Study Notes: An Antibody Fv Against a YlxR Domain-Containing Protein

The target is a YlxR domain-containing protein from Mycoplasmatota, and the sequence shown may be only one domain of it. The binder is an antibody Fv, a heavy-chain and a light-chain variable domain. Residues are numbered sequentially along each chain as shown.

Target sequence: MNEKNNYSRKCVVTNKIFPIDELIRFDYNKIENKVTLDLEKNKKGRGCYLLNNQELWTIFFSKKCLNRSFKTNLSSKDYEVLYKELEEVLWRKKQTE

Starting binder: VH: EVKLLESGPGLVAPSESLSITCTISGFSLKDYDMSWIRQPPGKGLEWLGVIETDGTTYFNSLFKSRLSITRDNSKSQVFLEMDSLQTDDTAMYYCAKDDDFQGLDYWGQGTSVTVSS VL: EIVMTQSPKFMSTSIGDRVNITCKATQNVILLVTWYQQKPGQSPQALIFLGGYRFTGVPARFTGSGSGTDFTLTINNVKSEDLADYFCLQYYSRPTTFGSGTKLEIK

The two are predicted to dock like this:
């Protein structure tokens, strides 16, 4: 069940607080050492949040923020997968409007 | 509270070397890149170089043959060394925390270096 | 190397005025510009990052705008304590480079 959540989190890029529905969540599973895009905001790993703004996405991926945030060594291929998934989220939002 | 404090020799004779220590508190040095900047009297700011968390360095090409930057994370210290100083190297020297998204977000108070005989 | 052309070099203004300071980059830097205030005898203090986000504790009368190559720092309702030099910095690529500075004088 999708519940409306009225909580806020800090965007890792801007260091500012935003309502959760304006943020993109990345989830780190420490046991599997795996980062995934958490569209439904229901995964149980450590979270990292990014404001849904395309210029900030470019900065986020160019600076490899997840490596620092999760203290892990994601490859360029790992970032390509996450970026493509993020582009699909943007495309889906346009289709549902 | 984030603090950075530069400590240097004050006066240096021409052709001699400069060593400045930046002492850090209020954040974990091992997690951040650190930059050095200088400001000649009455002039603008000049970026000298950066040392990354893994010890990799990048220097401004104008100075790179004369510069060395090192870090000691266990002592929360970063070090700048500069060789063959001349009078136009007279400046205020700063260390700064180098942040991917905020740029140079915290600066030390600076240490004045005068190159004179 | 990315050159940051800052203007004006000098500005004299009155308390309550609005001031605009501009930086133009020779290449697209996305949003990776930070603005600094340097009061006489002090080290630089960060005001605005990513072209438009205020650092904690910076008064709301300081605003930043722009992206790409053209960036503006706006000081609304200038106060006497705003007497300082102002600098932009690009941190998109190394070497990191500063604008030449703007000296703001209060009449």
């Amino acid at each position: 069940m999708n519940e409306k959540n009225n909580y806020s989190r800090k965007c890792v890029v801007t260091n500012k607080i935003f309502p959760i529905d304006e943020l993109i969540r990345f989830d780190y599973n420490k046991i599997e050492n795996k980062v995934t895009l958490d569209l439904e905001k229901n995964k149980k790993g450590r979270g990292c949040y990014l404001l849904n703004n395309q210029e900030l996405w470019t900065i986020f991926f160019s600076k490899k923020c997840l490596n620092r945030s999760f203290k892990t060594n994601l490859s360029s291929k790992d970032y390509e997968v996450l970026y493509k998934e993020l582009e699909e989220v943007l495309w889906r939002k346009k289709q549902t409007e | 509270e984030v603090k950075l404090l530069e400590s240097g020799p004050g006066l240096v004779a021409p052709s001699e070397s400069l060593s400045i220590t930046c002492t850090i508190s209020g954040f974990s040095l091992k997690d951040y890149d650190m930059s050095w900047i200088r400001q000649p009297p009455g002039k603008g700011l000049e970026w000298l170089g950066v040392i990354e968390t893994d010890g990799t360095t990048y220097f401004n090409s104008l100075f790179k043959s004369r510069l060395s930057i090192t870090r000691d994370n266990s002592k929360s210290q970063v070090f700048l060394e500069m060789d063959s100083l001349q009078t136009d190297d007279t400046a205020m020297y700063y260390c700064a925390k180098d942040d991917d998204f905020q740029g140079l977000d915290y600066w030390g108070q600076g240490t004045s270096v005068t190159v004179s005989s | 190397e990315i050159v940051m052309t800052q203007s004006p070099k000098f500005m004299s203004t009155s308390i309550g005025d609005r001031v605009n300071i501009t930086c133009k980059a020779t290449q697209n830097v996305i949003l990776l510009v930070t603005w600094y205030q340097q009061k006489p005898g002090q080290s630089p203090q960060a005001l605005i990052f990513l072209g438009g986000y205020r650092f904690t504790g910076v008064p709301a009368r300081f605003t930043g705008s722009g992206s790409g190559t053209d960036f503006t720092l706006t000081i609304n309702n200038v106060k006497s304590e705003d007497l300082a030099d102002y600098f932009c910095l690009q941190y998109y690529s190394r070497p990191t480079t500063f604008g030449s500075g703007t000296k703001l004088e209060i009449k």

The site combines helix residues Glu55, Leu56, Thr58, Ile59, Ser62, Lys63, Cys65 and Arg68, strand residues Asn15 and Lys16, and loop residues Val12, Val13 and Thr14. It therefore offers greasy patches beside positive charges. Both the structures and the outcomes below are computed, not measured, so whether any design really binds is unknown. Each variant is compared with the working design, which at first is the starting binder.

Problem: Tell me whether heavy-chain Tyr32→Leu (CDR-H1), light-chain Phe49→Leu (framework) and light-chain Leu50→Phe (CDR-L2), made together, affect how the binder binds the target.

Solution: They seem to: binding is predicted to weaken greatly, and the working design stays. Beforehand, Tyr32 lightly touches target Arg68, Phe49 rests on Thr14, and Leu50 covers Val13 and Thr14. The model finds no dependable placement for the variant, so no new contacts can be read. Losing two aromatic rings may contribute, but the substitutions are not separated.

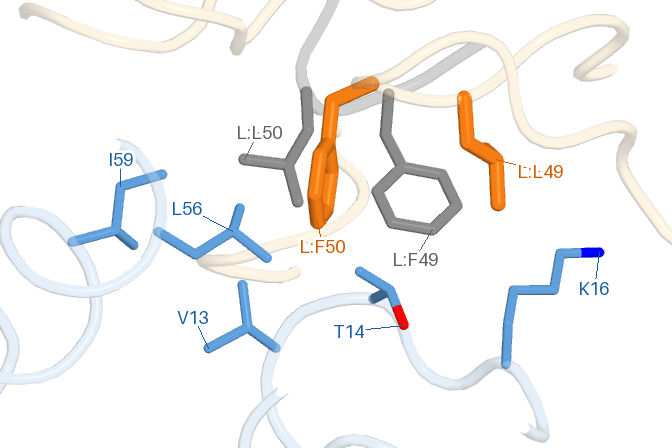
Light-chain Leu50→Phe and Phe49→Leu near target Val13, Thr14 and Ile59, with the old side chains gray, the new ones orange and the target's residues blue. The close-ups each come from a single predicted structure, whose polar contacts are dashed; a bond that most other predictions lack is treated as absent in the text.

Problem: Were the binder to carry heavy-chain Gln102→Ile (CDR-H3), light-chain Phe49→Arg and light-chain Leu50→Asn, how would it fare against the target relative to the working design?

Solution: Likely far worse, so the working design is kept. Gln102 only brushes target Asn15, while Phe49 and Leu50 supply nonpolar contact with Thr14 and Val13. The variant's placement is too uncertain to interpret. A plausible reason is that a charged and a polar side chain replace two greasy ones.

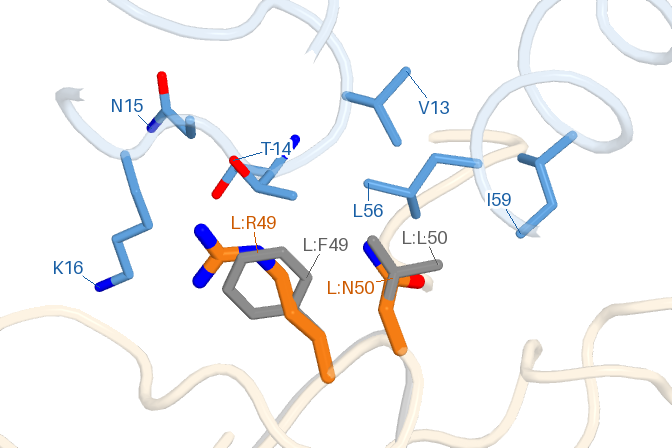
Light-chain Leu50→Asn and Phe49→Arg near target Val13, Thr14 and Lys16, with the variant laid onto the earlier design's pose.

Problem: Does the variant with light-chain Ile30→Ala (CDR-L1), Phe49→Pro and Leu50→Phe weaken or strengthen the predicted association with the target?

Solution: It weakens it greatly, by prediction, and is not carried forward. Ile30 packs against target Ile59, Phe49 against Thr14, and Leu50 against Val13 and Thr14. Once more the model gives no trustworthy arrangement. Ala is smaller than Ile and Pro lacks Phe's ring, so lost nonpolar surface may be part of the cause.

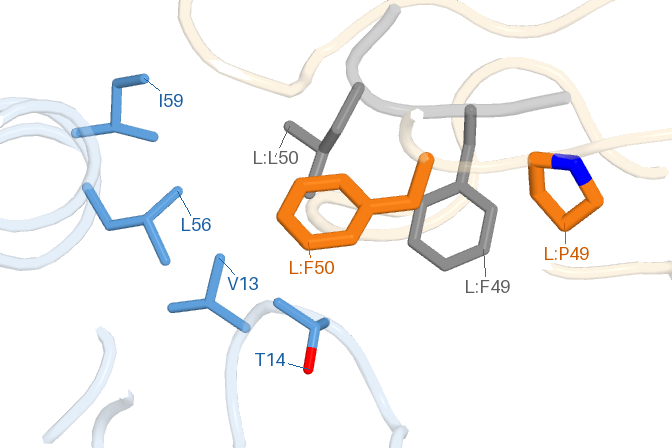
Light-chain Leu50→Phe and Phe49→Pro near target Val13, Thr14 and Ile59.

Problem: Tell me whether heavy-chain Phe101→Trp (CDR-H3), light-chain Leu31→Ile (CDR-L1) and light-chain Tyr53→Phe (CDR-L2) affect how the binder binds the target.

Solution: They don't appear to: predicted binding is about the same, and the working design is unchanged. Trp101 keeps Phe101's contacts with target Val13, Ile59, Lys63 and Cys65, trading Val12 for Phe60. Ile31 keeps Glu55 but exchanges Ile59 for Leu56. Phe53 stays on Thr14 and adds Leu51, while light-chain Leu50 moves from Val13 to Leu56. Each substitution preserves a broadly similar character, which may explain the small effect.

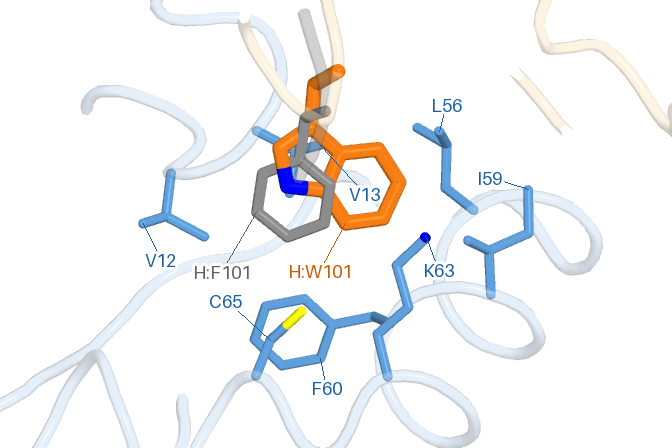
Heavy-chain Phe101→Trp near target Val13, Ile59, Phe60, Lys63 and Cys65.

Problem: Were the binder to carry heavy-chain Tyr32→Phe, Asp100→Gln and Phe101→Leu, how would it fare relative to the working design?

Solution: Likely better, so this variant becomes the working design. Phe32 still only grazes target Arg68. Gln100 keeps packing on Lys63 but loses Asp100's salt bridge with Arg68, and neighboring heavy-chain Asp99 now forms one instead. Leu101 holds Val13, Lys63 and Cys65 while giving up Val12 and Ile59. The replacement salt bridge may limit the cost of losing Asp100, but the contacts don't explain the gain itself.

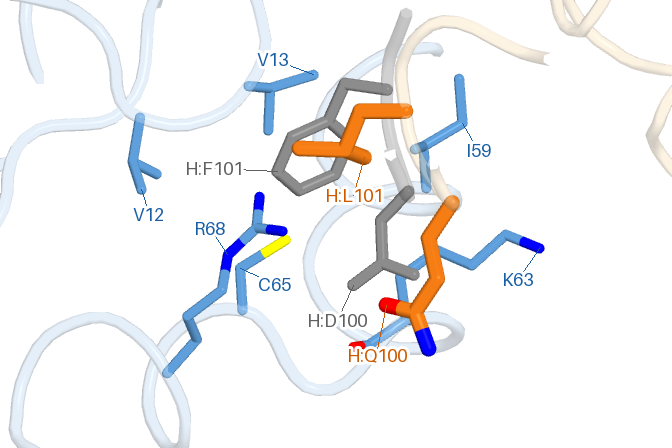
Heavy-chain Phe101→Leu and Asp100→Gln near target Val13, Lys63, Cys65 and Arg68.

Problem: Does the variant with heavy-chain Phe32→Trp, heavy-chain Leu101→Phe and light-chain Leu32→Ile weaken or strengthen the predicted association?

Solution: It weakens it greatly, by prediction, and the working design stands. Phe101 regains target Val12 and Ile59, and light-chain Ile32 stays on Ile59 as Leu32 did. Trp32, however, loses Phe32's light touch on Arg68, and Asp99's salt bridge with Arg68 disappears. Losing that charge pairing without a replacement may outweigh the added greasy contact.

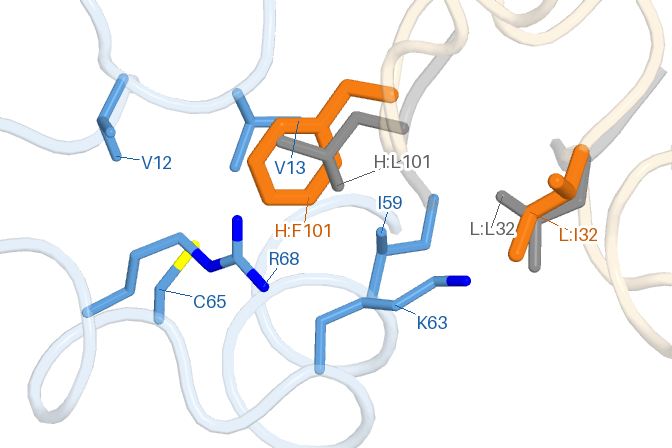
Heavy-chain Leu101→Phe and light-chain Leu32→Ile near target Val12, Val13, Ile59 and Lys63.

Problem: Tell me whether light-chain Leu31→Arg, Leu32→Phe and Tyr53→Ser affect how the binder binds the target.

Solution: They seem to: binding is predicted to weaken greatly, and the variant is set aside. Arg31's side chain hydrogen-bonds to the backbone of target Glu55, replacing Leu31's packing on Glu55 and Ile59. Phe32 keeps Ile59 and adds Lys63. Ser53 loses Tyr53's contacts with Thr14 and Lys16, perhaps because it is so much smaller. The binder also sits differently overall, so no single substitution can be blamed.

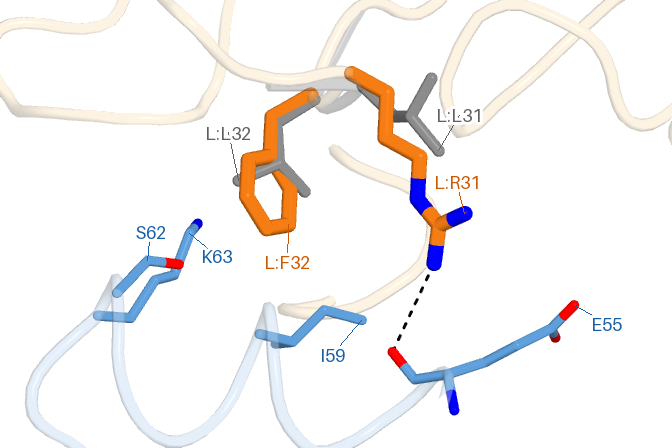
Light-chain Leu31→Arg and Leu32→Phe near target Glu55, Ile59 and Lys63, with the old binder laid onto the new pose.

Problem: Were the binder to carry heavy-chain Lys30→Thr (CDR-H1), light-chain Leu32→Asp and light-chain Tyr92→Arg (CDR-L3), how would it fare relative to the working design?

Solution: Likely better, and it becomes the new working design. Asp32 gives up Leu32's packing on target Ile59 for a salt bridge with Lys63, a natural match of opposite charges that may help. Arg92, where Tyr92 had no steady contact, puts a like charge near Lys63, normally a drawback. Position 30 makes no steady contact before or after. Elsewhere, heavy-chain Gln100 gains a backbone hydrogen bond to Lys63 and light-chain Leu50 reaches Ile59, while heavy-chain Leu101 leaves Lys63.

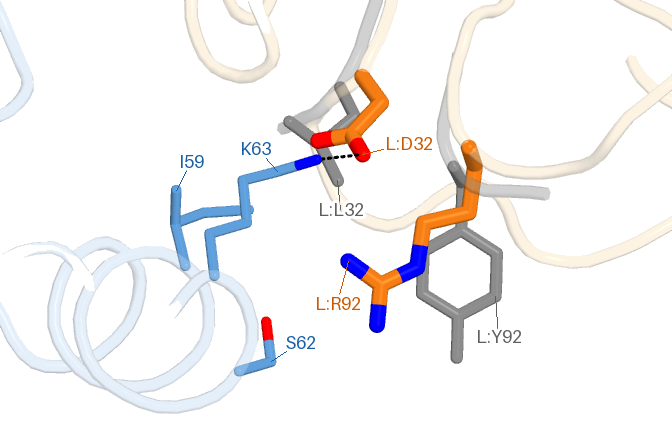
Light-chain Leu32→Asp and Tyr92→Arg near target Ile59, Ser62 and Lys63.

Problem: Does the variant with heavy-chain Phe32→Asp, light-chain Asp32→Phe and light-chain Thr56→Tyr (CDR-L2) weaken or strengthen the predicted association?

Solution: It weakens it greatly, by prediction, so nothing is carried forward. Heavy-chain Phe32 lightly touches target Arg68, light-chain Asp32 pairs with Lys63, and Thr56 has no steady contact. The variant's pose is unreliable. Replacing Asp32 removes the charge that matches Lys63, a possible contributor.

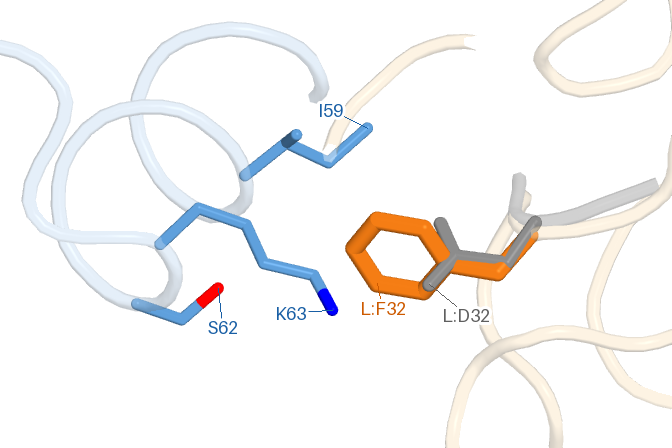
Light-chain Asp32→Phe near target Ile59, Ser62 and Lys63.

Problem: Tell me whether heavy-chain Met34→Val (CDR-H1), light-chain Arg54→Gln (CDR-L2) and light-chain Thr96→Ser (CDR-L3) affect how the binder binds the target.

Solution: They don't appear to: predicted binding is about the same, and the working design is retained. Positions 34 and 96 lack steady target contact before and after. Residue 54 bonds to target Lys16 through its own backbone, which probably explains why Gln keeps the contact.

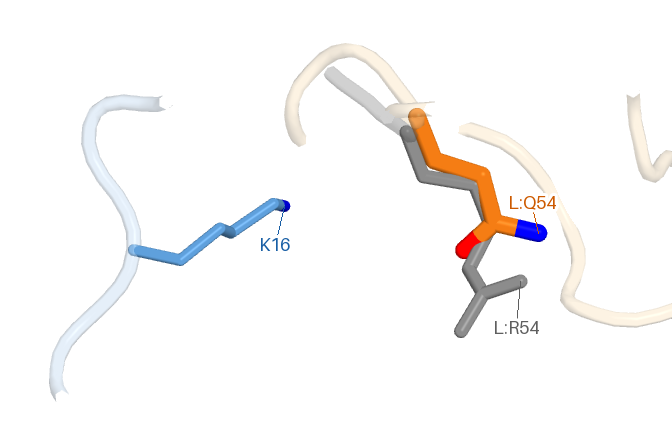
Light-chain Arg54→Gln near target Lys16.

Problem: Were the binder to carry light-chain Tyr53→Leu, Tyr91→Asn (CDR-L3) and Arg92→Ile, how would it fare relative to the working design?

Solution: Likely far worse, so the working design remains. Tyr53 packs on target Thr14, Tyr91 skims Lys63, and Arg92 places its like charge near Lys63. No convincing pose emerges for the variant. Removing two aromatic rings may hurt more than easing that repulsion helps.

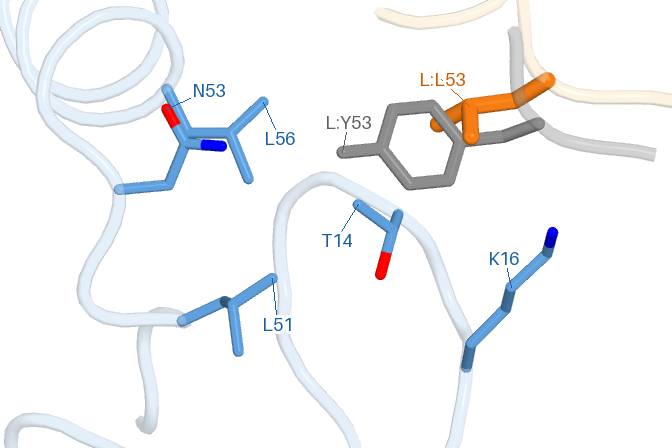
Light-chain Tyr53→Leu near target Thr14, Lys16 and Leu56.

Problem: Does the variant with heavy-chain Leu101→Gln, heavy-chain Gln102→Lys and light-chain Tyr91→Glu weaken or strengthen the predicted association?

Solution: It weakens it greatly, by prediction, and is dropped. Leu101 packs on target Val13 and Cys65, Gln102 lightly meets Asn15, and Tyr91 lightly meets Lys63. The new placement cannot be trusted. Polar Gln is a poor substitute for Leu against Val13, which may matter here.

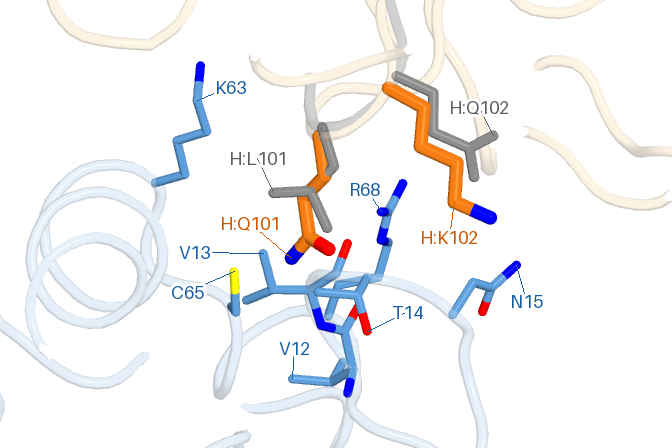
Heavy-chain Leu101→Gln and Gln102→Lys near target Val13, Asn15 and Cys65, with the variant laid onto the earlier design's pose.

Problem: Tell me whether heavy-chain Gln102→Asn, light-chain Asp32→Met and light-chain Arg92→Gln affect how the binder binds the target.

Solution: They seem to: binding is predicted to weaken, and the working design holds. Met32 packs on target Ile59 and Lys63 but cannot replace Asp32's salt bridge, a likely cost. Gln92 relieves the like charge yet only grazes Lys63, and Asn102 loses the slight contact with Asn15. Also gone are heavy-chain Gln100's backbone bond to Lys63, light-chain Ile30's packing on Thr58 and light-chain Leu50's on Ile59.

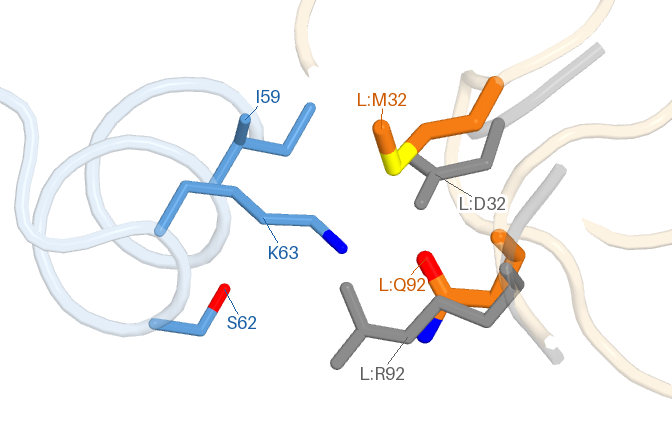
Light-chain Asp32→Met and Arg92→Gln near target Ile59, Ser62 and Lys63.

Problem: Were the binder to carry heavy-chain Gln100→Trp, light-chain Tyr53→Leu and light-chain Arg54→Glu, how would it fare relative to the working design?

Solution: Likely far worse, so it is not adopted. Gln100 packs on target Lys63 and hydrogen-bonds to it through both backbone and side chain; Trp100 loses those bonds but packs on Lys63, Cys65 and Arg68. Leu53 swaps Thr14 for Leu56, and Glu54 loses the backbone bond to Lys16. The pose shifts, Asp99's salt bridge with Arg68 breaks, and light-chain Ile30 and Leu50 lose Thr58 and Ile59. Heavy-chain Leu101 does gain Lys63. The lost polar contacts may outweigh Trp's broader packing.

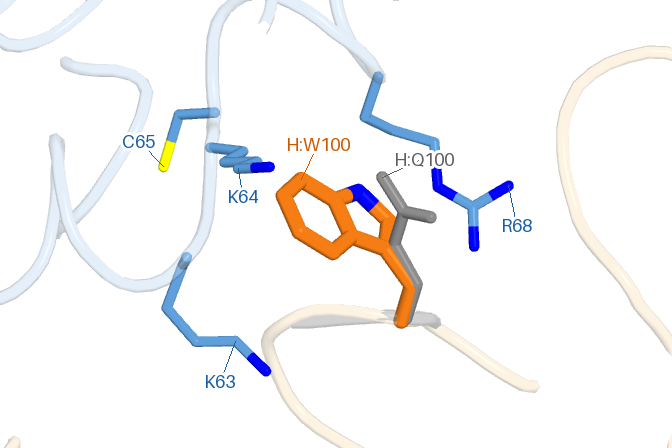
Heavy-chain Gln100→Trp near target Lys63, Cys65 and Arg68, with the old binder laid onto the new pose.

Problem: Does the variant with heavy-chain Met34→Val, heavy-chain Asp99→Phe (CDR-H3) and light-chain Thr96→Ser weaken or strengthen the predicted association?

Solution: It strengthens it, by prediction, and becomes the working design. Phe99 exchanges Asp99's salt bridge with target Arg68 for packing on that residue. Heavy-chain Phe32 now packs there too, and heavy-chain Asp31 adds a backbone hydrogen bond. Aromatic rings often pack well against arginine, a plausible reason for the gain. Positions 34 and 96 still make no steady contact; the same two substitutions changed little alongside Arg54→Gln, which points towards Phe99 without proving it.

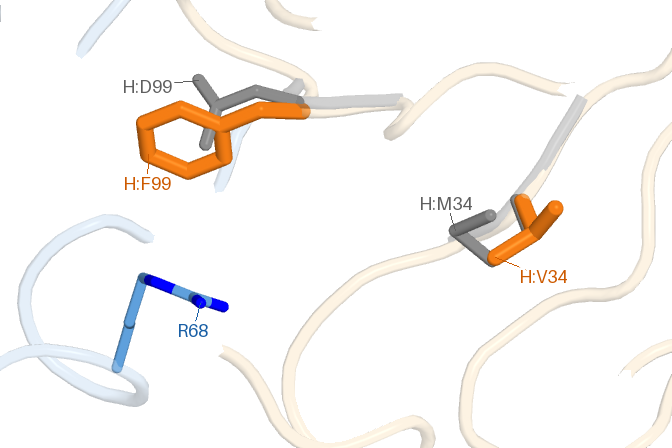
Heavy-chain Asp99→Phe and Met34→Val near target Arg68.

Problem: Tell me whether heavy-chain Phe32→Gly, light-chain Arg54→Lys and light-chain Arg92→His affect how the binder binds the target.

Solution: They seem to: binding is predicted to weaken, and the working design stays in place. Gly32 has no side chain to pack on target Arg68, a likely loss. Lys54 keeps the backbone bond to Lys16. His92 sheds the like charge near Lys63 but also Arg92's hydrogen bond to Ser62.

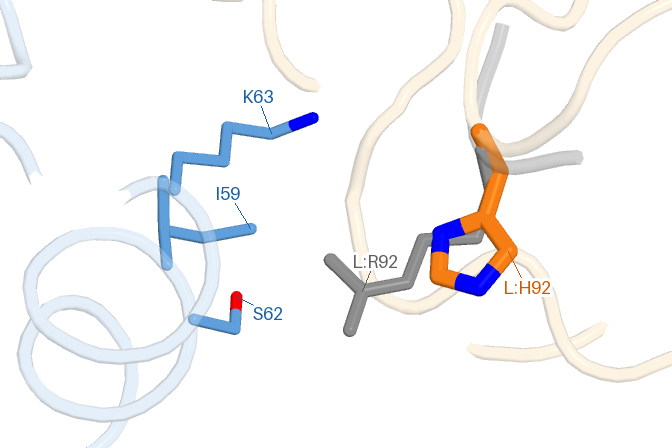
Light-chain Arg92→His near target Ile59, Ser62 and Lys63.

The best design overall is therefore the one that introduced Phe99. It is predicted to be far better than the starting binder, with moderate confidence in its interface. It carries heavy-chain Lys30→Thr, Tyr32→Phe, Met34→Val, Asp99→Phe, Asp100→Gln and Phe101→Leu, plus light-chain Leu32→Asp, Tyr92→Arg and Thr96→Ser.

Final binder: VH: EVKLLESGPGLVAPSESLSITCTISGFSLTDFDVSWIRQPPGKGLEWLGVIETDGTTYFNSLFKSRLSITRDNSKSQVFLEMDSLQTDDTAMYYCAKDFQLQGLDYWGQGTSVTVSS VL: EIVMTQSPKFMSTSIGDRVNITCKATQNVILDVTWYQQKPGQSPQALIFLGGYRFTGVPARFTGSGSGTDFTLTINNVKSEDLADYFCLQYRSRPSTFGSGTKLEIK

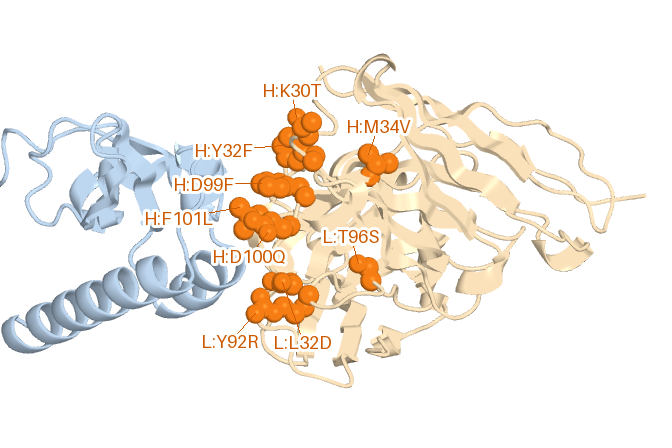
The whole final complex, with the target pale blue, the binder pale orange and the side chains that differ from the start shown as orange spheres.

What does this target want from a binder? At target Arg68, the predictions favor aromatic Phe at heavy-chain 32 and 99. At Lys63, they favor light-chain Asp32 for its opposite charge and heavy-chain Gln100 for its hydrogen bonds; uncharged replacements for Asp32 appear only in weaker variants. Against Val13 and Cys65, heavy-chain 101 suits a nonpolar side chain, and Gln there is best avoided. Around Thr14, the predictions favor keeping aromatic rings at light-chain 49 and 53, where Phe also seems acceptable at 53. Light-chain Ile30, Leu31 and Leu50 add greasy contact near Ile59, and polar or smaller replacements look risky. Light-chain 54 tolerates Gln, and probably Lys, because its backbone makes the bond. Light-chain Arg92 is a compromise, near Lys63 but bonded to Ser62, and every replacement tried came in a weaker variant. Since substitutions were always made in groups, these lessons are leanings, not proofs.